# Side-chain requirements of a minibinder against a YCII-related domain

The target is a YCII-related domain-containing protein from Sphingomonadales, represented by this sequence: MAIFILNLTYVTTDIAEVDALLADHLAWLEAGRGKGHFLAWGRKVPREGGAIIAKGDSREAVEALAATDPFIGGGVAKVDVIEWVPTFLGEGLEALAQ

The starting design is a minibinder of 88 residues: GGEEEEEQEAEEEKQAPQMDANIGAAKFFMEEGNVEQARKHVKKTRELLRKVSPKVYREYRRKFRRLLRKFRRFRRRMRRKRRRSGSQ

Folding the sequences together gives this model.
Amino acid sequence: MAIFILNLTYVTTDIAEVDALLADHLAWLEAGRGKGHFLAWGRKVPREGGAIIAKGDSREAVEALAATDPFIGGGVAKVDVIEWVPTFLGEGLEALAQ
Amino acid sequence: GGEEEEEQEAEEEKQAPQMDANIGAAKFFMEEGNVEQARKHVKKTRELLRKVSPKVYREYRRKFRRLLRKFRRFRRRMRRKRRRSGSQ
Repeated sequence: MAIFILNLTYVTTDIAEVDALLADHLAWLEAGRGKGHFLAWGRKVPREGGAIIAKGDSREAVEALAATDPFIGGGVAKVDVIEWVPTFLGEGLEALAQ
Repeated sequence: GGEEEEEQEAEEEKQAPQMDANIGAAKFFMEEGNVEQARKHVKKTRELLRKVSPKVYREYRRKFRRLLRKFRRFRRRMRRKRRRSGSQ
């Protein structure tokens, strides 16, 4: 399995639309974590989107999973799927080794 | 029955992510300084906790108490900032 960074960018200027879907988005993340798909996630500073660290078998599989995000279906964000091969991992990050 | 147990387990599987999601949303909005949205999700977490199965309740009751404590500290911090800035 490979490592991916899901780079989420809000496409709405009305942050209330994002706030309205936030709990659904977080539920989707928690479900994905339980299935082993998501290792970490967080918001960007400034608040223009977020990032998710994911594992997947292929870019296509991860793109299909990402398309199920309530933020995508709700039209408030777009996602850029970045396949990432770590060159160095510090202590405590062994789960990112593939 | 197996059908009843499977249905109950499926419902419990939905309850835990919903609890985690609302706890996470409350923490998210506290970091944003958004008192109203943080309060909304703390309230939603309490409402869900009243409806979950006994198994999920035991798992989440302590997590919810910690969330409440964090929210109260957050509220005190936000009130101090308002008084210091002269805003009401």

The site on the target comprises a helical surface running from Asp19 to Ala31, together with Arg43 on a strand and Arg47 in a loop. The binder meets it with its first helix. All structures and binding effects described here are computed predictions rather than experimental measurements. Each trial makes one change to the running best, which is initially the starting design.

## 1. Ala21Leu

With Ala21Leu, predicted binding is weakened relative to the running best. The binder's Ala21, in helix 1, rests against target Leu26 and Ala27, whereas the leucine variant has no reliable bound pose. The helices probably lie too close here to admit a larger side chain.

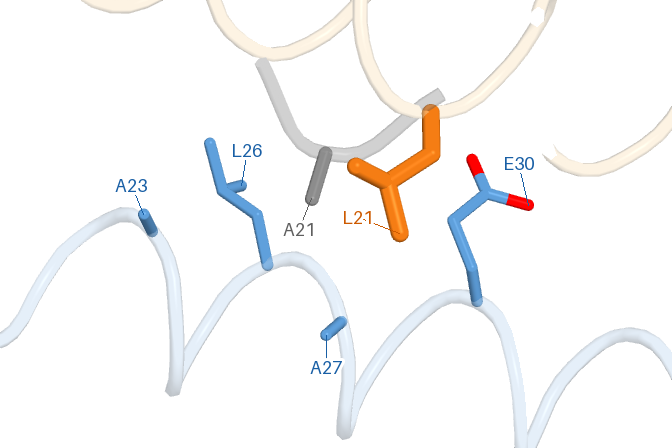
Ala21Leu, with the old side chain in gray, the new one in orange, and target Ala23, Leu26, Ala27 and Glu30 in blue. In every panel, a dashed line is a polar contact in that particular model; the discussion ignores those that don't recur across predictions.

## 2. Ala25Tyr

The Ala25Tyr variant should bind the target less tightly than the running best. One helical turn further along the binder, Ala25 only grazes target Leu26. With tyrosine the complex cannot be modelled confidently, suggesting that this light contact does not mean there is room for a ring.

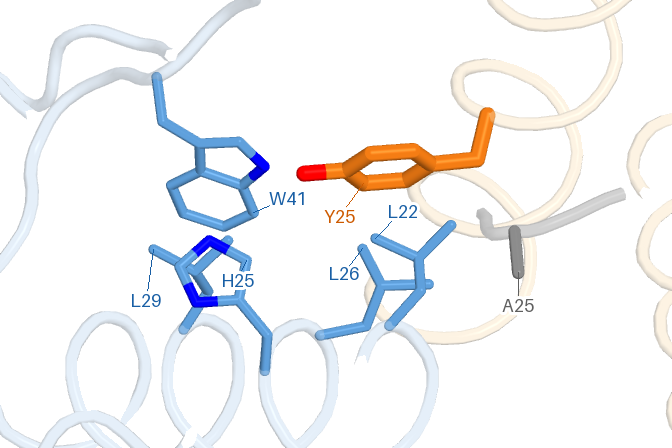
Ala25Tyr beside target Leu22, His25, Leu26, Leu29 and Trp41.

## 3. Phe28Asp

Binding after Phe28Asp is predicted to deteriorate. The binder's Phe28 lies against target Leu22, Arg43 and Arg47, and aspartate leaves the binding geometry uncertain. Although a carboxylate could pair with arginine, it apparently cannot replace the ring's broad packing surface.

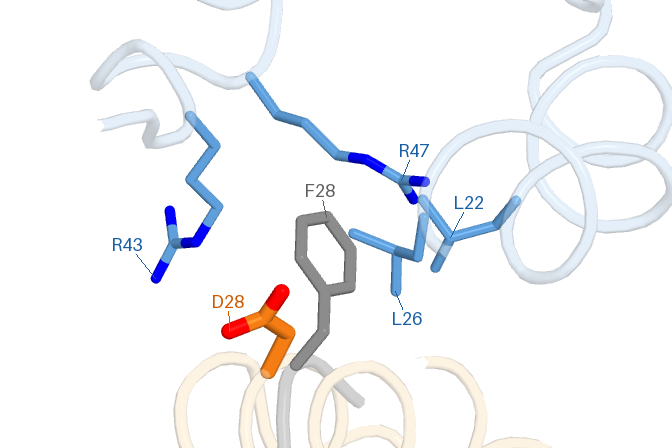
Phe28Asp superimposed on the earlier pose, with target Leu22, Leu26, Arg43 and Arg47.

## 4. Ser85Arg

Ser85Arg leaves predicted binding essentially unchanged relative to the running best. Position 85 lies in the binder's third helix, where neither residue makes a persistent target contact, which plausibly explains the indifference. The change is not retained.

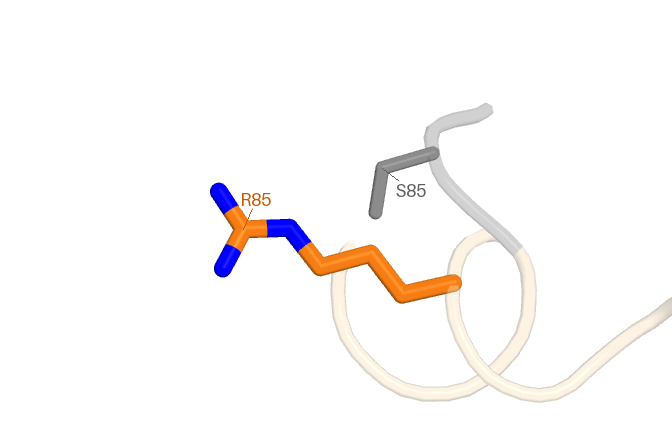
Ser85Arg, with no target residue near enough to be drawn.

## 5. Glu31Leu

The Glu31Leu variant is expected to bind less tightly than the running best. The binder's Glu31 forms a salt bridge with target Arg43, which leucine cannot do. The variant finds no dependable placement, perhaps because it loses a negative charge beside this basic part of the site.

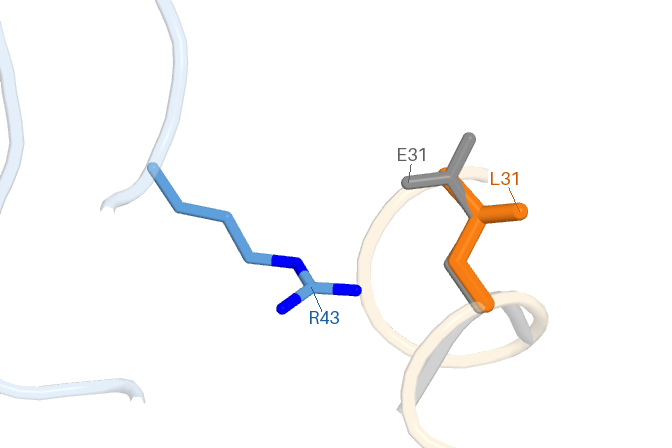
Glu31Leu overlaid on the earlier pose, with target Arg43.

## 6. Phe29Ile

After Phe29Ile, modelled binding deteriorates. The binder's Phe29 contacts target Asp19 and Leu22, but isoleucine yields no convincing complex. Hydrophobicity alone seems insufficient, and a shorter, β-branched side chain may fail to reproduce the fit of the flat ring.

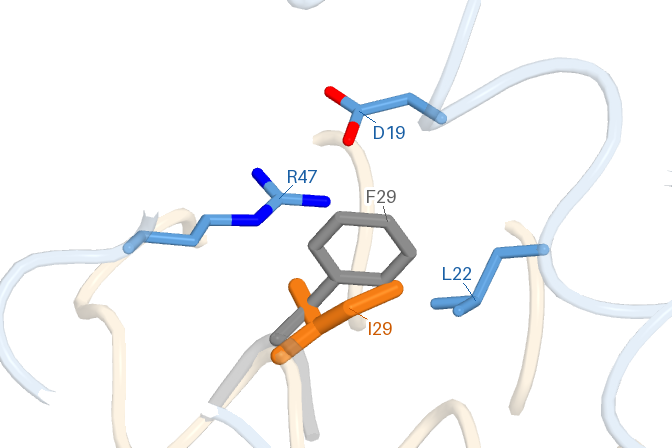
Phe29Ile placed on the earlier pose, with target Asp19 and Leu22.

## 7. Ala21Ser

For Ala21Ser, the prediction is weaker binding than the running best. The alanine's contacts with target Leu26 and Ala27 give way to an uncertain pose. Even an added hydroxyl may crowd this spot, and burying it against nonpolar residues would carry a desolvation cost.

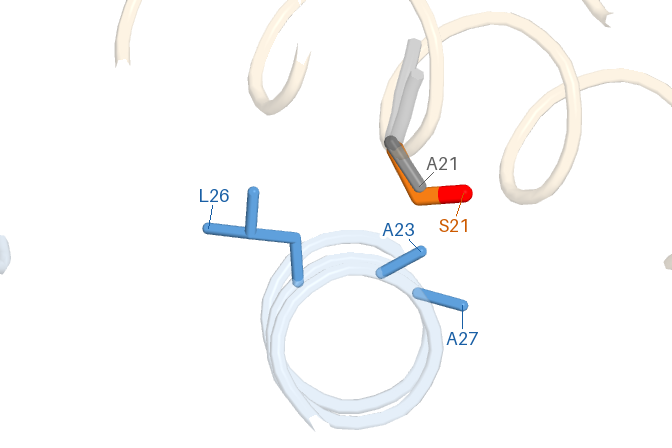
Ala21Ser facing target Ala23, Leu26 and Ala27.

## 8. Asp20Leu

The Asp20Leu variant should bind far more tightly than the running best. The binder's Asp20 lies against target Glu30, bringing two negative charges together. Leucine keeps the contact without the charge, so the gain probably combines relief of repulsion with packing along the glutamate's methylene groups. This variant becomes the running best.

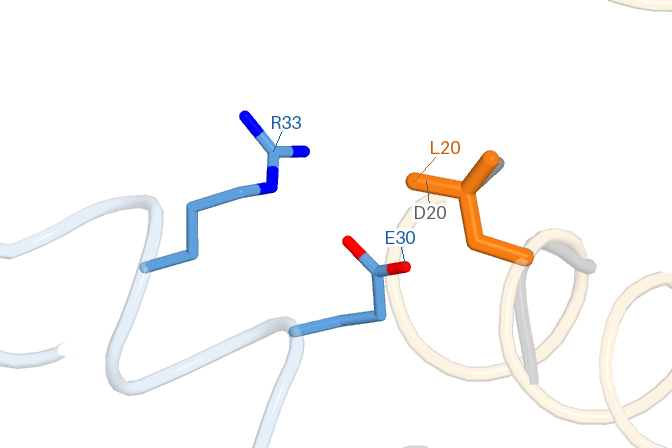
Asp20Leu beside target Glu30 and Arg33.

## 9. Pro17Leu

Binding after Pro17Leu is predicted to improve greatly. The binder's Pro17 contacts target Glu30, while leucine reaches both Glu30 and Ala31. Binder Ala21 also gains a contact with target Ala23. Leucine may both extend the nonpolar face and regularize helix 1, since it supplies the backbone amide hydrogen that proline lacks. The change is carried forward with Asp20Leu.

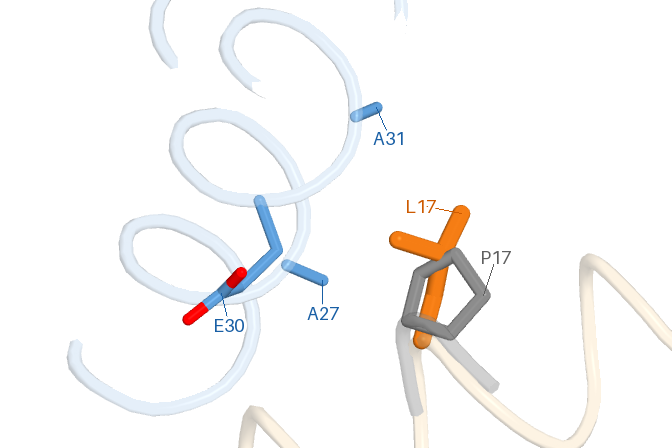
Pro17Leu with target Ala27, Glu30 and Ala31.

## 10. Leu20Gly

With Leu20Gly, predicted binding is greatly weakened relative to the running best. The leucine that rests on target Glu30 is removed, and the binder is no longer placed with confidence. Absence of negative charge thus appears insufficient: the position probably also needs side-chain packing, and glycine may loosen the helix.

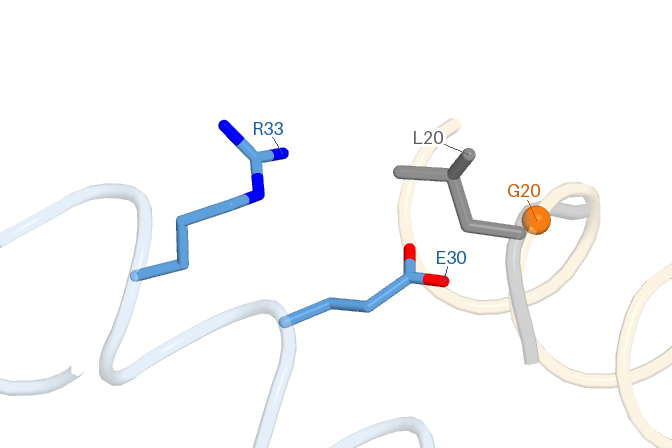
Leu20Gly near target Glu30 and Arg33.

## 11. Phe29Trp

The Phe29Trp variant should bind far less tightly than the running best. Phenylalanine fits against target Asp19 and Leu22, whereas the larger indole gives no trustworthy pose. Together with the isoleucine result, this suggests a requirement for phenylalanine's particular size and shape.

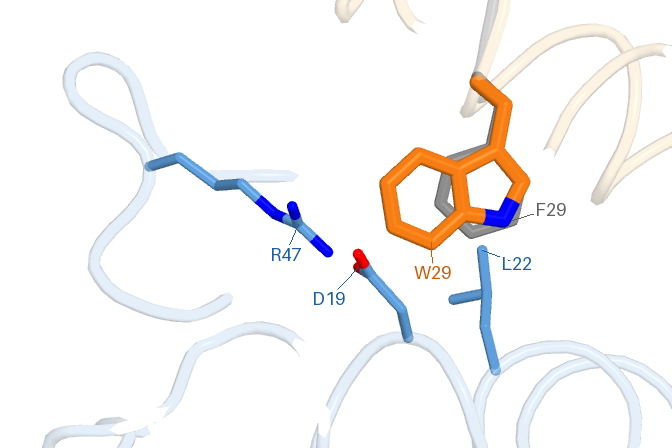
Phe29Trp superimposed on the earlier pose, with target Asp19, Leu22 and Arg47.

## 12. Ala21Trp

Computed binding deteriorates sharply after Ala21Trp. In the running best, the binder's Ala21 sits against target Ala23, Leu26 and Ala27. Tryptophan leaves no well-defined complex, most likely because its bulk holds the two helices apart.

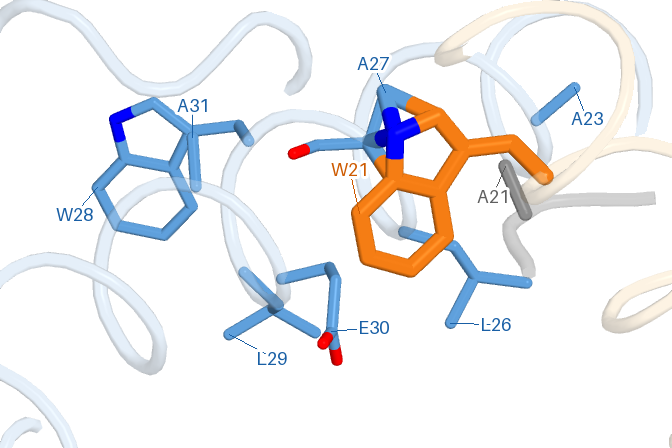
Ala21Trp among target Ala23, Leu26, Ala27, Trp28, Leu29, Glu30 and Ala31.

## 13. Glu32Trp

For Glu32Trp, the prediction is much weaker binding than the running best. The binder's Glu32 forms a salt bridge with target Arg43. Tryptophan instead lies against target Arg43 and Arg47, but this packing apparently does not repay the loss of the charge pair.

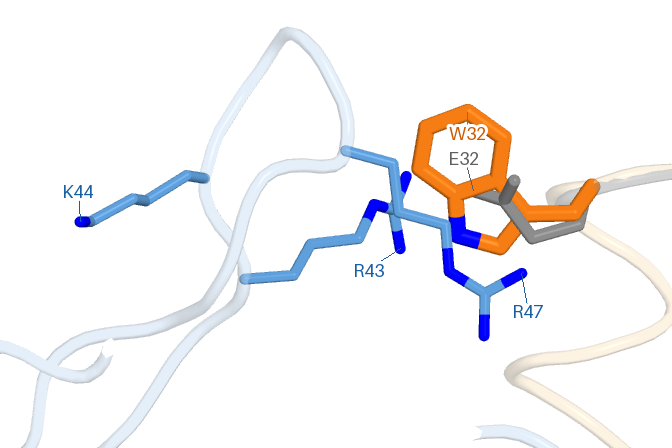
Glu32Trp with target Arg43, Lys44 and Arg47.

## 14. Glu32Gln

The Glu32Gln variant is expected to bind far less tightly than the running best. The salt bridge is replaced by glancing contacts with target Arg43 and Arg47. Because glutamine nearly matches glutamate in size and shape, the negative charge is the likely requirement at this position.

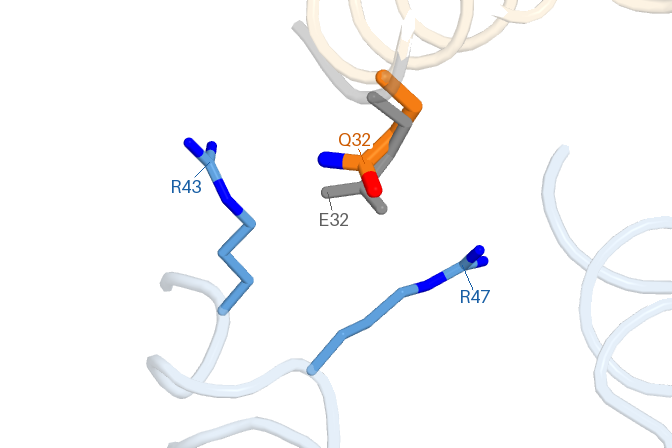
Glu32Gln beside target Arg43 and Arg47.

## 15. Gly24Arg

Binding after Gly24Arg is predicted to deteriorate. The binder's Gly24 only brushes target Leu26, whereas arginine packs against it and forms a salt bridge with target Glu30. These added contacts do not explain the loss, although confining a long side chain between close helices may be costly.

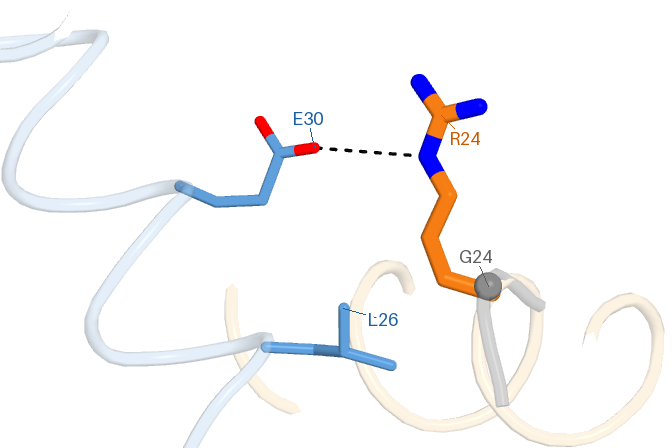
Gly24Arg with target Leu26 and Glu30.

## 16. Ala21Gly

With Ala21Gly, predicted binding is improved relative to the running best. Packing against target Ala23, Leu26 and Ala27 dwindles to marginal contact, but binder Ala25 now settles onto target Leu22 and Ala23. Removing the methyl group plausibly lets the helices approach more closely, consistent with the losses for serine, leucine and tryptophan. The change is retained alongside the two leucines.

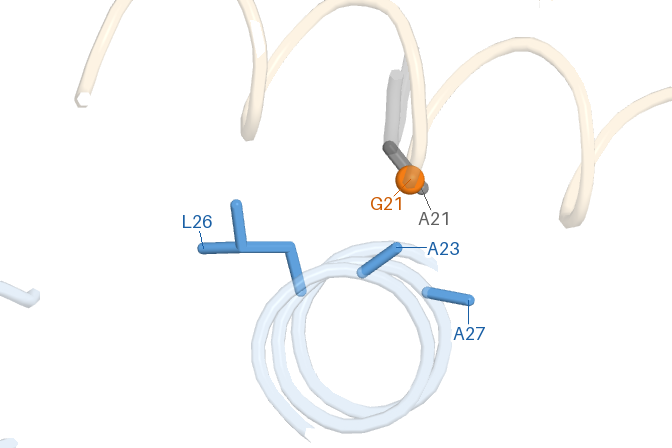
Ala21Gly opposite target Ala23, Leu26 and Ala27.

## 17. Leu20Phe

The Leu20Phe variant should bind far less tightly than the running best. Phenylalanine keeps leucine's contact with target Glu30 and adds target Leu26 and Trp41, while binder Leu17 gains target Ala27. The contacts alone do not account for the result. One possibility is that accommodating the ring disturbs the seating of the helix.

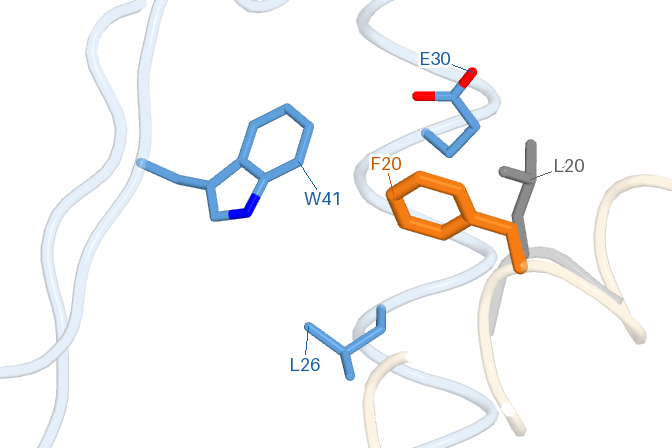
Leu20Phe against target Leu26, Glu30 and Trp41.

## The resulting design and the target's preferences

The best design overall is Pro17Leu/Asp20Leu/Ala21Gly, which has a confidently modelled interface and is predicted to bind far better than the starting design.

Its sequence is: GGEEEEEQEAEEEKQALQMLGNIGAAKFFMEEGNVEQARKHVKKTRELLRKVSPKVYREYRRKFRRLLRKFRRFRRRMRRKRRRSGSQ

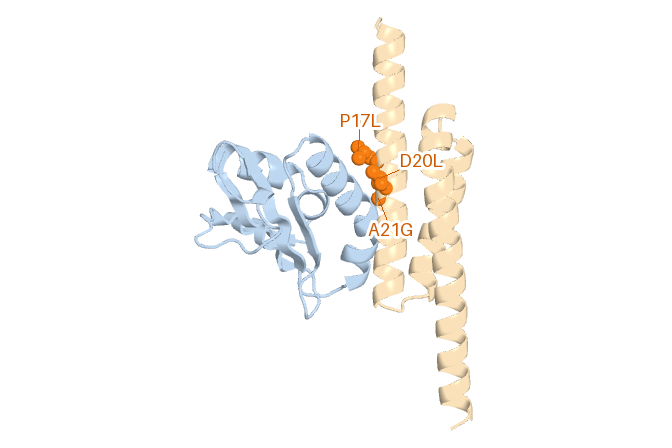
The whole final complex, with the target in pale blue, the binder in pale orange, and side chains that differ from the start as orange spheres.

The predictions favor a binder helix that lies close along the target, with nonpolar side chains at one end of the interface and negative charge at the other. Leucine is preferred at binder position 17, against target Glu30 and Ala31, and at position 20, against target Glu30. Proline at 17 and aspartate, glycine or phenylalanine at 20 all fare much worse. In the middle of the binding face, the predictions favor very small residues, namely glycine at 21 and 24 and alanine at 25, and disfavor every larger replacement tried.

Further along, phenylalanine is favored at binder position 28, against target Leu22, Arg43 and Arg47, and at 29, against target Asp19 and Leu22. Aspartate is a poor substitute at the first, as are isoleucine and tryptophan at the second. Binder Glu32 supplies the salt bridge to target Arg43, and binder Glu31 is also worth keeping, although its own bridge is not among the final contacts. For predicted affinity, the changes to avoid are those that neutralize these glutamates, put a negative charge beside target Glu30, or add bulk where the helices meet, even when that bulk brings additional contacts.